Client: The target is a DUF2653 family protein from Paenibacillus, possibly a single domain of it.

Target sequence: MKIWFAEQDVIDAACVYVAETYQVPIERLNAELRYDEGIGIRGTVEDREHSRLFDLSERDLVDGAVLYLSNYHSFDPRRLTVELQFDENEGVTAVVEKVEVSG

Starting minibinder sequence: NNRPLPPPPLMSLKERFVRLGAMYMGISPSDPEYARVLASVSEEEARRAERALQEGDAAEFERLYEEKLRRVRQ

Co-folded model of the target and the binder:
Amino acid sequence: MKIWFAEQDVIDAACVYVAETYQVPIERLNAELRYDEGIGIRGTVEDREHSRLFDLSERDLVDGAVLYLSNYHSFDPRRLTVELQFDENEGVTAVVEKVEVSG
Amino acid sequence: NNRPLPPPPLMSLKERFVRLGAMYMGISPSDPEYARVLASVSEEEARRAERALQEGDAAEFERLYEEKLRRVRQ
Repeated sequence: MKIWFAEQDVIDAACVYVAETYQVPIERLNAELRYDEGIGIRGTVEDREHSRLFDLSERDLVDGAVLYLSNYHSFDPRRLTVELQFDENEGVTAVVEKVEVSG
Repeated sequence: NNRPLPPPPLMSLKERFVRLGAMYMGISPSDPEYARVLASVSEEEARRAERALQEGDAAEFERLYEEKLRRVRQ
């Protein structure tokens, strides 16, 4: 099974990551994604109520996509692989595959 | 609140089914087909899809979504 994250899905995944990791209600969070030449894909999540910013690395966004699928769609987090992508027209997107276990 | 879709914790069972199915098929939420599928899903269909995911049966989920999509496209 292959799952395509559009930019809004990656934004949602960033919010999930922060909500899970820092125990912040997800409805308070707003995320923005960016691509920095030479650095790669990044995210910034804001807790509006406390004016606090969380900076997310590409790895944090990958972890967020896994949490999104495991927490809200019942996937096994240990059987997912994630590839983030950037396109000037589509923005930050991801492809997630369910990895089958041999034996 | 300018999102076309509710945040993940607020999604109904129907919305979860259609959203994941669209992500599986690469269908944008802004595509009119997305809205047509969402409008046609019953609670029973959504429950079956959720059960399939909880049981780890991705193939059953795929089949349920593809059947719904095929009906909408006719």

Where is the site?

Consultant: It combines the target's acidic Asp9 and Asp12, a largely aromatic patch at Tyr68, Tyr72, His73 and Phe75, and the segment from Met1 to Phe5. The binder meets it with a proline-rich N-terminal loop, its first helix and parts of two later helices. All structures and binding changes here are computational predictions, not observations.

Client: Trial 1 makes P6I/A58D in the binder. Pro6 has no stable contact, and Ala58, in the fourth helix, rests on the target's Met1.

Consultant: The pair scores far above the start and becomes the current lead. Asp58 keeps Met1 and adds a salt bridge to target Lys98. Ile6 only grazes target Asp12, which loses its bridge to binder Arg3. The new charge pair may help, but neither mutation is tested alone.

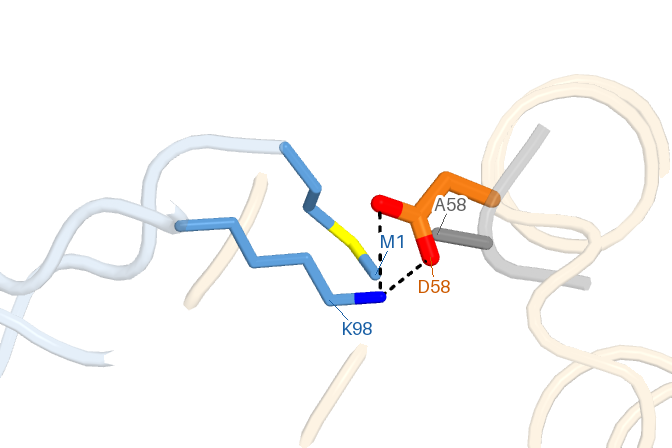
A58D beside target Met1 and Lys98, with the old side chain gray, the new one orange and target residues blue. Here and below, any dashes link polar atoms that lie close in one sampled model; a bond that most other predictions lack is treated as absent in the text.

Client: Trial 2 is N2Y/M23L/Q54G/F61Y. Asn2 has a backbone hydrogen bond with target Ala31. Met23, in the first helix, touches target Ile3, Phe5, Asp9 and Tyr68, and bonds to Trp4 through the backbone. Gln54 brushes target Ser74, and Phe61 meets Met1.

Consultant: The predicted effect is strongly negative. Tyr2 loses the backbone bond, Gly54 has no lasting contact, and Tyr61 keeps Met1. Leu23 misses Tyr68, perhaps because branched leucine lacks methionine's reach.

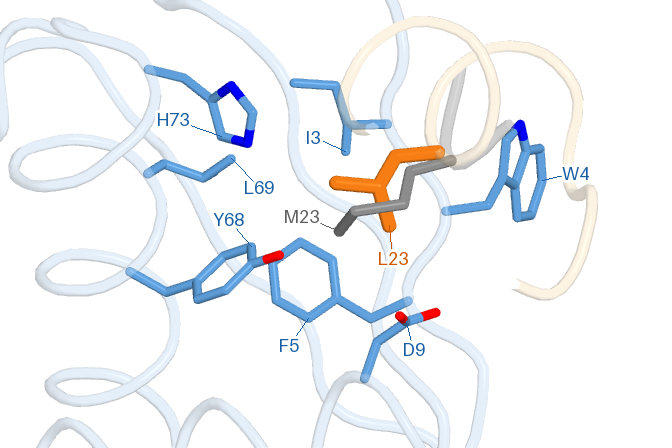
M23L among target Ile3, Trp4, Phe5, Asp9 and Tyr68.

Client: Trial 3 is P8E/M11D/R19P. In the loop, Pro8 lies against target Val16, Tyr68 and Tyr72, and Met11 skims Tyr68 and His73. Arg19, in the first helix, bridges to target Asp9 and Asp12.

Consultant: This is computed to be highly unfavorable. Neither new acid finds a partner, and Pro19 forfeits both salt bridges. Charges probably suit the aromatic patch poorly, and proline may disturb the helix.

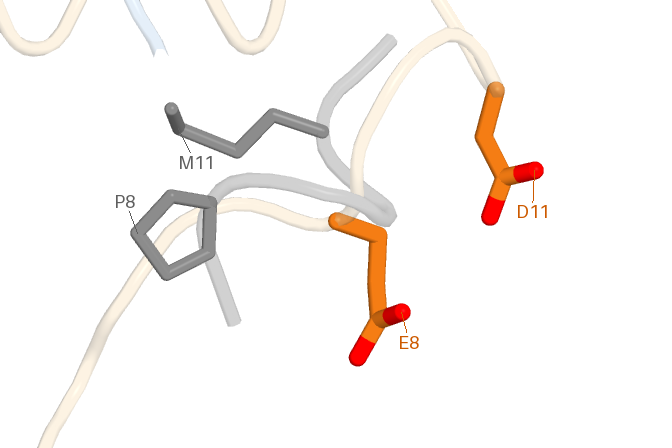
P8E and M11D, with the old binder overlaid on the new pose and no target residue near enough to draw.

Client: What about trial 4, R16A/Y24F/S30T? In the first helix, Arg16 contacts target His73 and Tyr24 contacts Met1. Ser30, in the following loop, has no regular partner.

Consultant: It scores above the current lead and replaces it. Ala16 and Phe24 touch the target only lightly, while Thr30 meets target Gln8. The loop also resettles: binder Pro4 takes over target Ile26 from Pro7, and Ile6 gains both tyrosines as Pro8 leaves Val16 and Tyr68. That repacking may explain the gain.

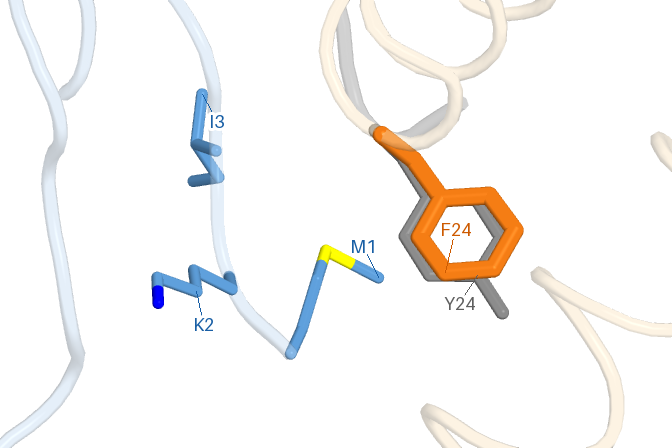
Y24F near target Met1, Lys2 and Ile3.

Client: Trial 5 is R19K/M23V/P29Y/T30R. Arg19 pairs with the two target aspartates, Met23 sits between Ile3, Phe5 and Tyr68, Pro29 touches Gln8 and Asp9, and Thr30 touches Gln8.

Consultant: The calculation heavily disfavors it, and gives no reliable binding pose. Lysine keeps the charge but may not span two carboxylates as arginine can, and valine is much shorter than methionine. Any of the four could be responsible.

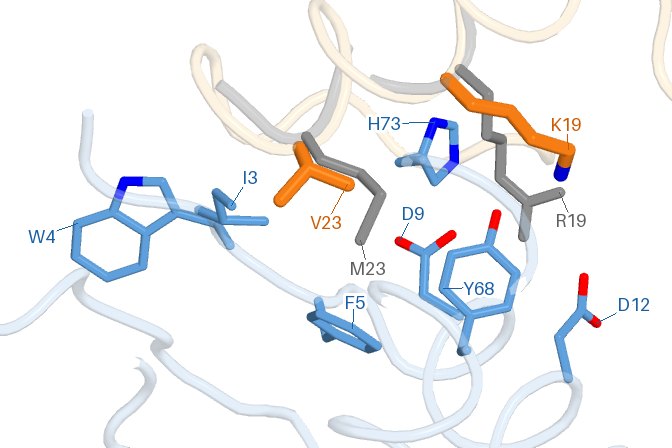
M23V and R19K overlaid on the earlier design's pose, near target Ile3, Phe5, Asp9, Asp12 and Tyr68.

Client: Trial 6 is R3P/I6P/T30S. Arg3 makes a backbone hydrogen bond to target Gln8 and lies against the like-charged Arg48. Ile6 covers target Tyr68 and Tyr72, and Thr30 meets Gln8.

Consultant: The variant scores far below the current lead. The pose moves, all three positions lose their firm contacts, and the binder's backbone bond to Ala31 disappears. Proline has no amide hydrogen to donate and restricts the backbone, which may put the loop out of register.

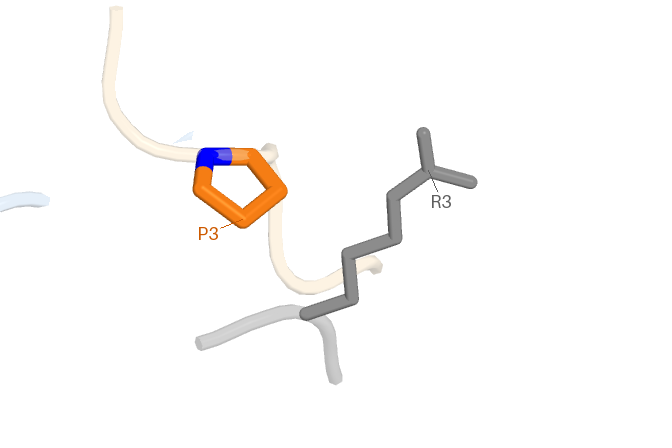
R3P, with the old binder overlaid on the new pose and no target residue within drawing range.

Client: Trial 7 is L5K/R19F. Leu5 leans on target Gln8, with a backbone hydrogen bond to Asp12, and Arg19 bridges to Asp9 and Asp12.

Consultant: It is predicted to be severely deleterious, and the binder cannot be placed with confidence. Phenylalanine offers the aspartates no charge, a plausible cause, though Lys5 may contribute.

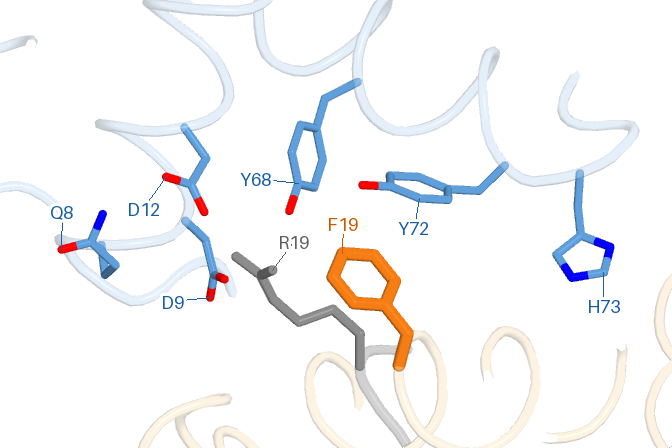
R19F near target Asp9, Asp12, Tyr68 and Tyr72.

Client: Trial 8 is N2S/P9G/Q54N/Y65F. Asn2 touches target Asn30 and Ala31, with the backbone bond to the latter. Pro9 grazes target Tyr72, while Gln54 and Tyr65 have no consistent contact.

Consultant: The calculation favors this set, making it the current lead. Ser2 keeps the backbone bond and now nestles against target Ile11, while the other three make no steady contact. A small residue may fit better beside the target's strand, though its share of the gain is unknown.

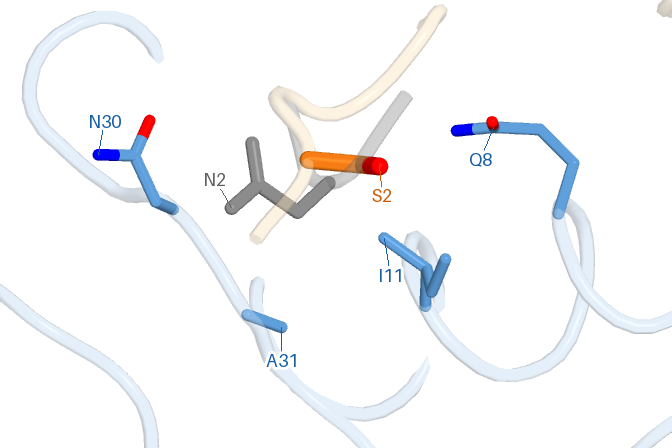
N2S with target Gln8, Ile11, Asn30 and Ala31.

Client: Trial 9 is L5A/L20V/M23L. Leu5 contacts target Gln8 and Asp12. Leu20, in the first helix, sits on target Ile3, His73 and Phe75, next to Met23 on Ile3, Phe5 and Tyr68.

Consultant: The predicted effect is large and negative. Ala5 keeps its contacts, but Val20 loses Ile3, Leu23 again misses Tyr68, and binder Arg19 drops its bridge to Asp9. Shorter side chains probably leave this hydrophobic surface underfilled.

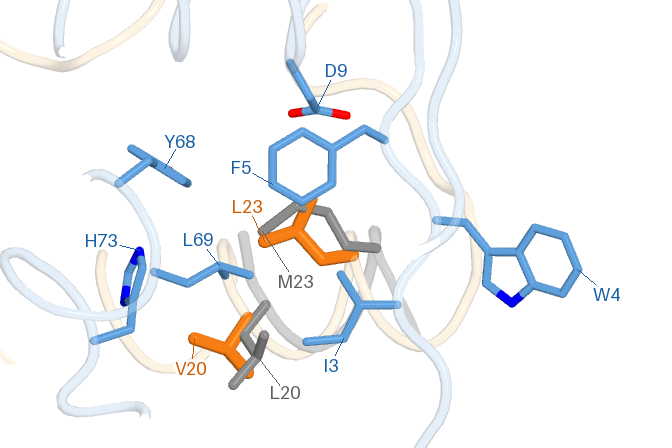
M23L and L20V facing target Ile3, Phe5, Tyr68 and His73.

Client: Trial 10 is P4N/A16D/R19Y. Pro4 fits against target Asp12, Cys15 and Ile26, Ala16 skims His73, and Arg19 holds both aspartates.

Consultant: It scores far below the current lead, with no trustworthy pose. Removing a cation and adding an acid probably suits this acidic site badly, and asparagine lacks proline's rigid, nonpolar ring.

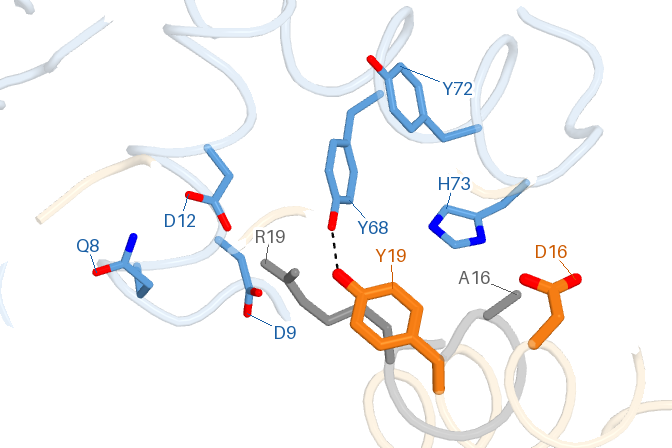
R19Y and A16D near target Asp9, Asp12, Tyr72 and His73.

Client: How does trial 11, L5N/A16H, fare? Leu5 touches target Gln8 and bonds to Asp12, and Ala16 is just within reach of His73.

Consultant: It is computed to be very unfavorable. Yet Asn5 keeps both interactions, and His16 hydrogen-bonds to target His73 and the Tyr72 backbone. Binder Ile6 does lose Ile26, but the contacts hardly explain so large a drop.

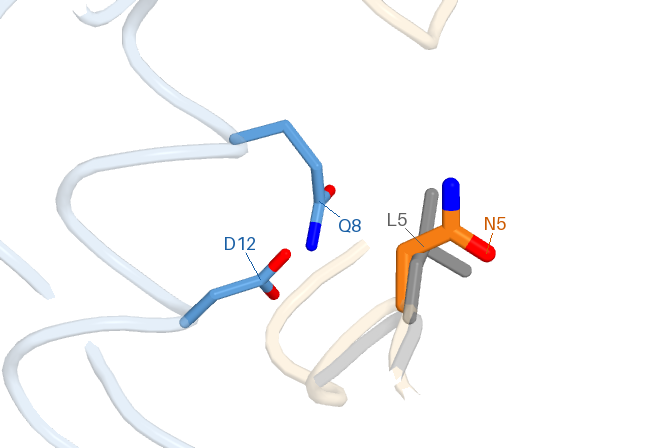
L5N beside target Gln8 and Asp12.

Client: Trial 12 is S2T/A16R/G26A/P29E. Ser2 meets target Ile11 and Ala31, Ala16 brushes His73, Gly26 brushes Trp4, and Pro29 rests on Gln8 and Asp9.

Consultant: The calculation strongly disfavors it. Thr2 keeps its contacts, and Arg16 and Ala26 press more firmly on their partners. However, Glu29 lands near target Asp9 and Asp12, and binder Thr30 loses Gln8. Charge repulsion is a likely contributor.

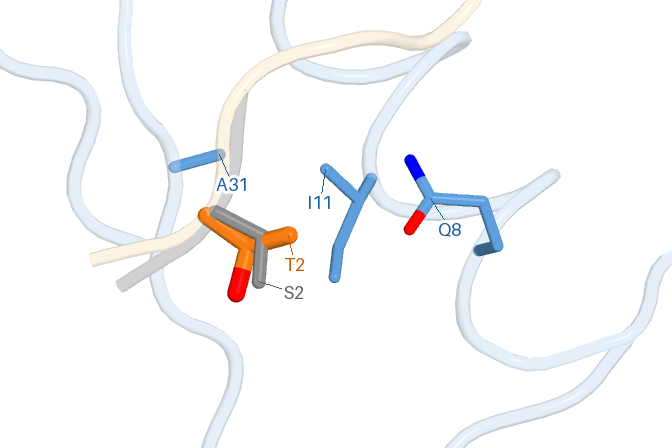
S2T with target Gln8, Ile11 and Ala31.

Client: Trial 13 is R19N/T30G/F61M. Arg19 pairs with target Asp9 and Asp12, Thr30 touches Gln8, and Phe61, in the fourth helix, touches Met1.

Consultant: The predicted effect is sharply negative, and no dependable pose emerges. Short, neutral asparagine cannot replace the salt bridges, and the other two mutations may weaken packing.

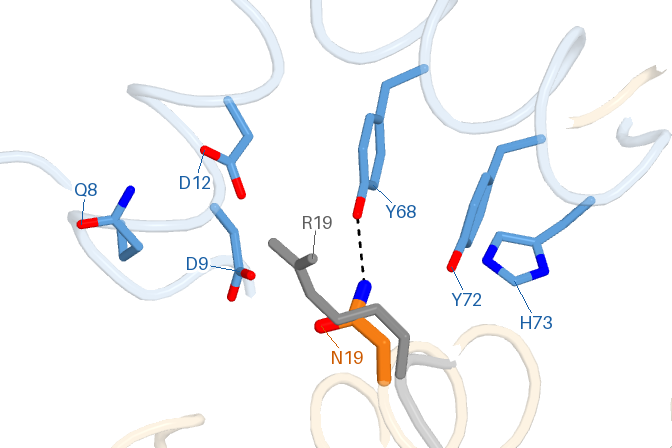
R19N near target Gln8, Asp9, Asp12 and Tyr68.

Client: Trial 14 is A16K/R19M. Ala16 grazes target His73, and Arg19 has its two salt bridges.

Consultant: This pair scores far below the current lead. Met19 settles against target Tyr68, Tyr72 and His73, Lys16 only skims the last two, and binder Ile6 loses Tyr72. Neither hydrophobic packing nor a charge one helical turn away seems to replace the bridges.

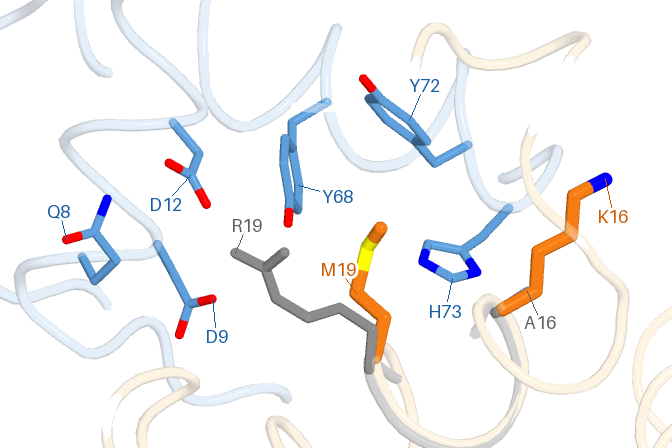
R19M and A16K near target Asp9, Asp12, Tyr68, Tyr72 and His73.

Client: Trial 15 is P4R/I6P. Pro4 contacts target Asp12, Cys15 and Ile26, and Ile6 contacts Asp12, Ile26, Tyr68 and Tyr72.

Consultant: It is predicted to be highly deleterious. Neither new residue holds a contact, the pose shifts, and the loop loses backbone bonds to target Ala31 and Gln8. Binder Pro7 and Pro8 return to the surface, apparently without compensating for the lost nonpolar anchors.

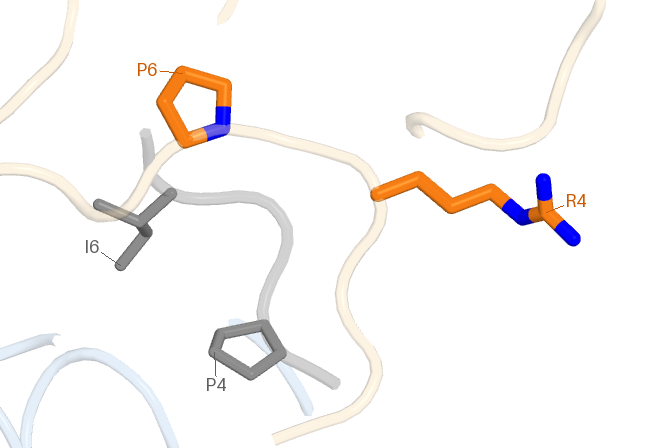
P4R and I6P, with the old binder overlaid on the new pose and no target residue close enough to show.

Client: Trial 16 is N1R/P29R. Asn1 touches target Asn30, and Pro29 touches Gln8 and Asp9.

Consultant: The calculation disfavors it by a wide margin, although Arg1 bridges to target Glu46 and Arg29 to Asp9 and Asp12. Binder Thr30 loses Gln8. The contacts leave the drop largely unexplained. Proline may shape that loop, or Arg29 may compete with Arg19.

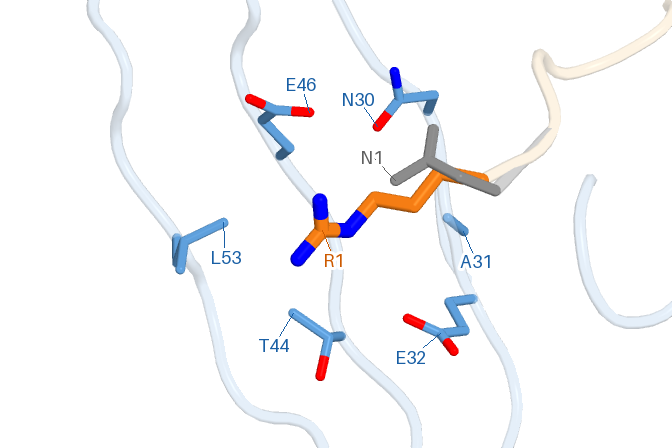
N1R near target Asn30, Ala31, Glu32 and Glu46.

Client: Trial 17 is R19M/L20Y. Arg19 bridges to the target's aspartates, and Leu20 sits on Ile3, His73 and Phe75.

Consultant: This is computed to be strongly unfavorable. Met19 trades the bridges for contact with target Tyr68. Tyr20 keeps Phe75, reaches Tyr72 and hydrogen-bonds to the Leu69 backbone, but leaves Ile3 and His73. The ring may be too large, though the lost charge could suffice.

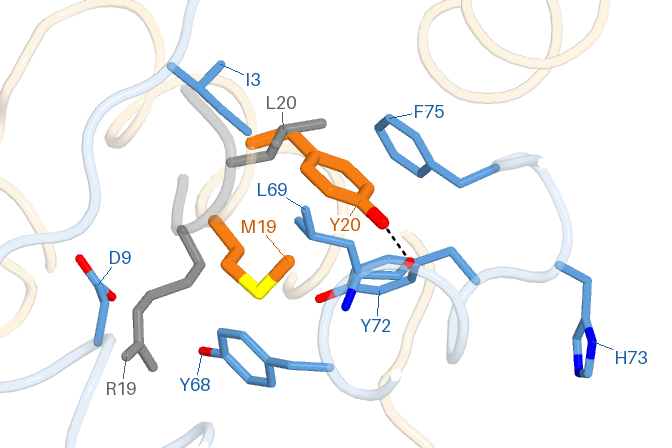
L20Y and R19M among target Ile3, Asp9, Tyr68, Leu69, Tyr72 and Phe75.

Client: Which design is best overall?

Consultant: The one from trial 8, carrying N2S/P6I/P9G/R16A/Y24F/S30T/Q54N/A58D/Y65F. It scores far above the start, and its predicted interface is confident.

Final sequence: NSRPLIPPGLMSLKEAFVRLGAMFMGISPTDPEYARVLASVSEEEARRAERALNEGDDAEFERLFEEKLRRVRQ

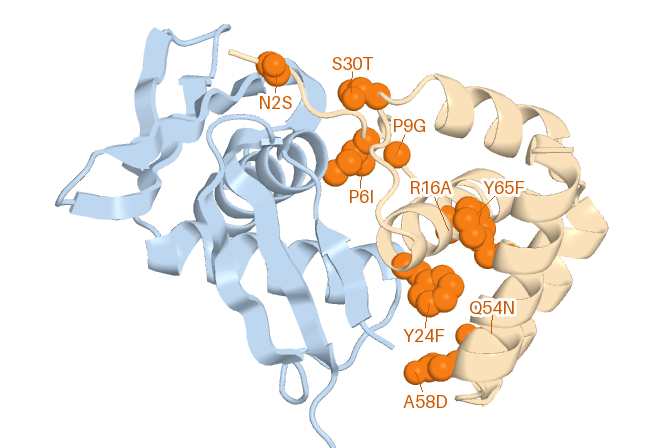
The final complex, with the target pale blue, the binder pale orange and side chains that differ from the start as orange spheres.

Client: So what does this target want from a binder?

Consultant: The predictions favor arginine at binder position 19, facing target Asp9 and Asp12. Every variant replacing it scores far lower, though each carries other mutations too. Beside it, they favor leucine at 20 and long, flexible methionine at 23 to fill the surface formed by target Ile3, Phe5, Tyr68, His73 and Phe75.

In the binder's loop, they favor small Ser2, nonpolar Pro4 and Ile6 against target Ile26 and its surroundings, and Leu5, with backbone bonds to target Ala31, Gln8 and Asp12. Around the edges, the favored binder has small Ala16, Pro29 and Thr30 on target Gln8, Phe61 on Met1, and acidic Asp58 facing Lys98.

The calculations argue against proline at binder positions 3 or 6, shorter side chains at 20 or 23, and either charge at 29. Since mutations always come in groups, these preferences are inferences, and extra hydrogen bonds or salt bridges do not by themselves improve predicted binding.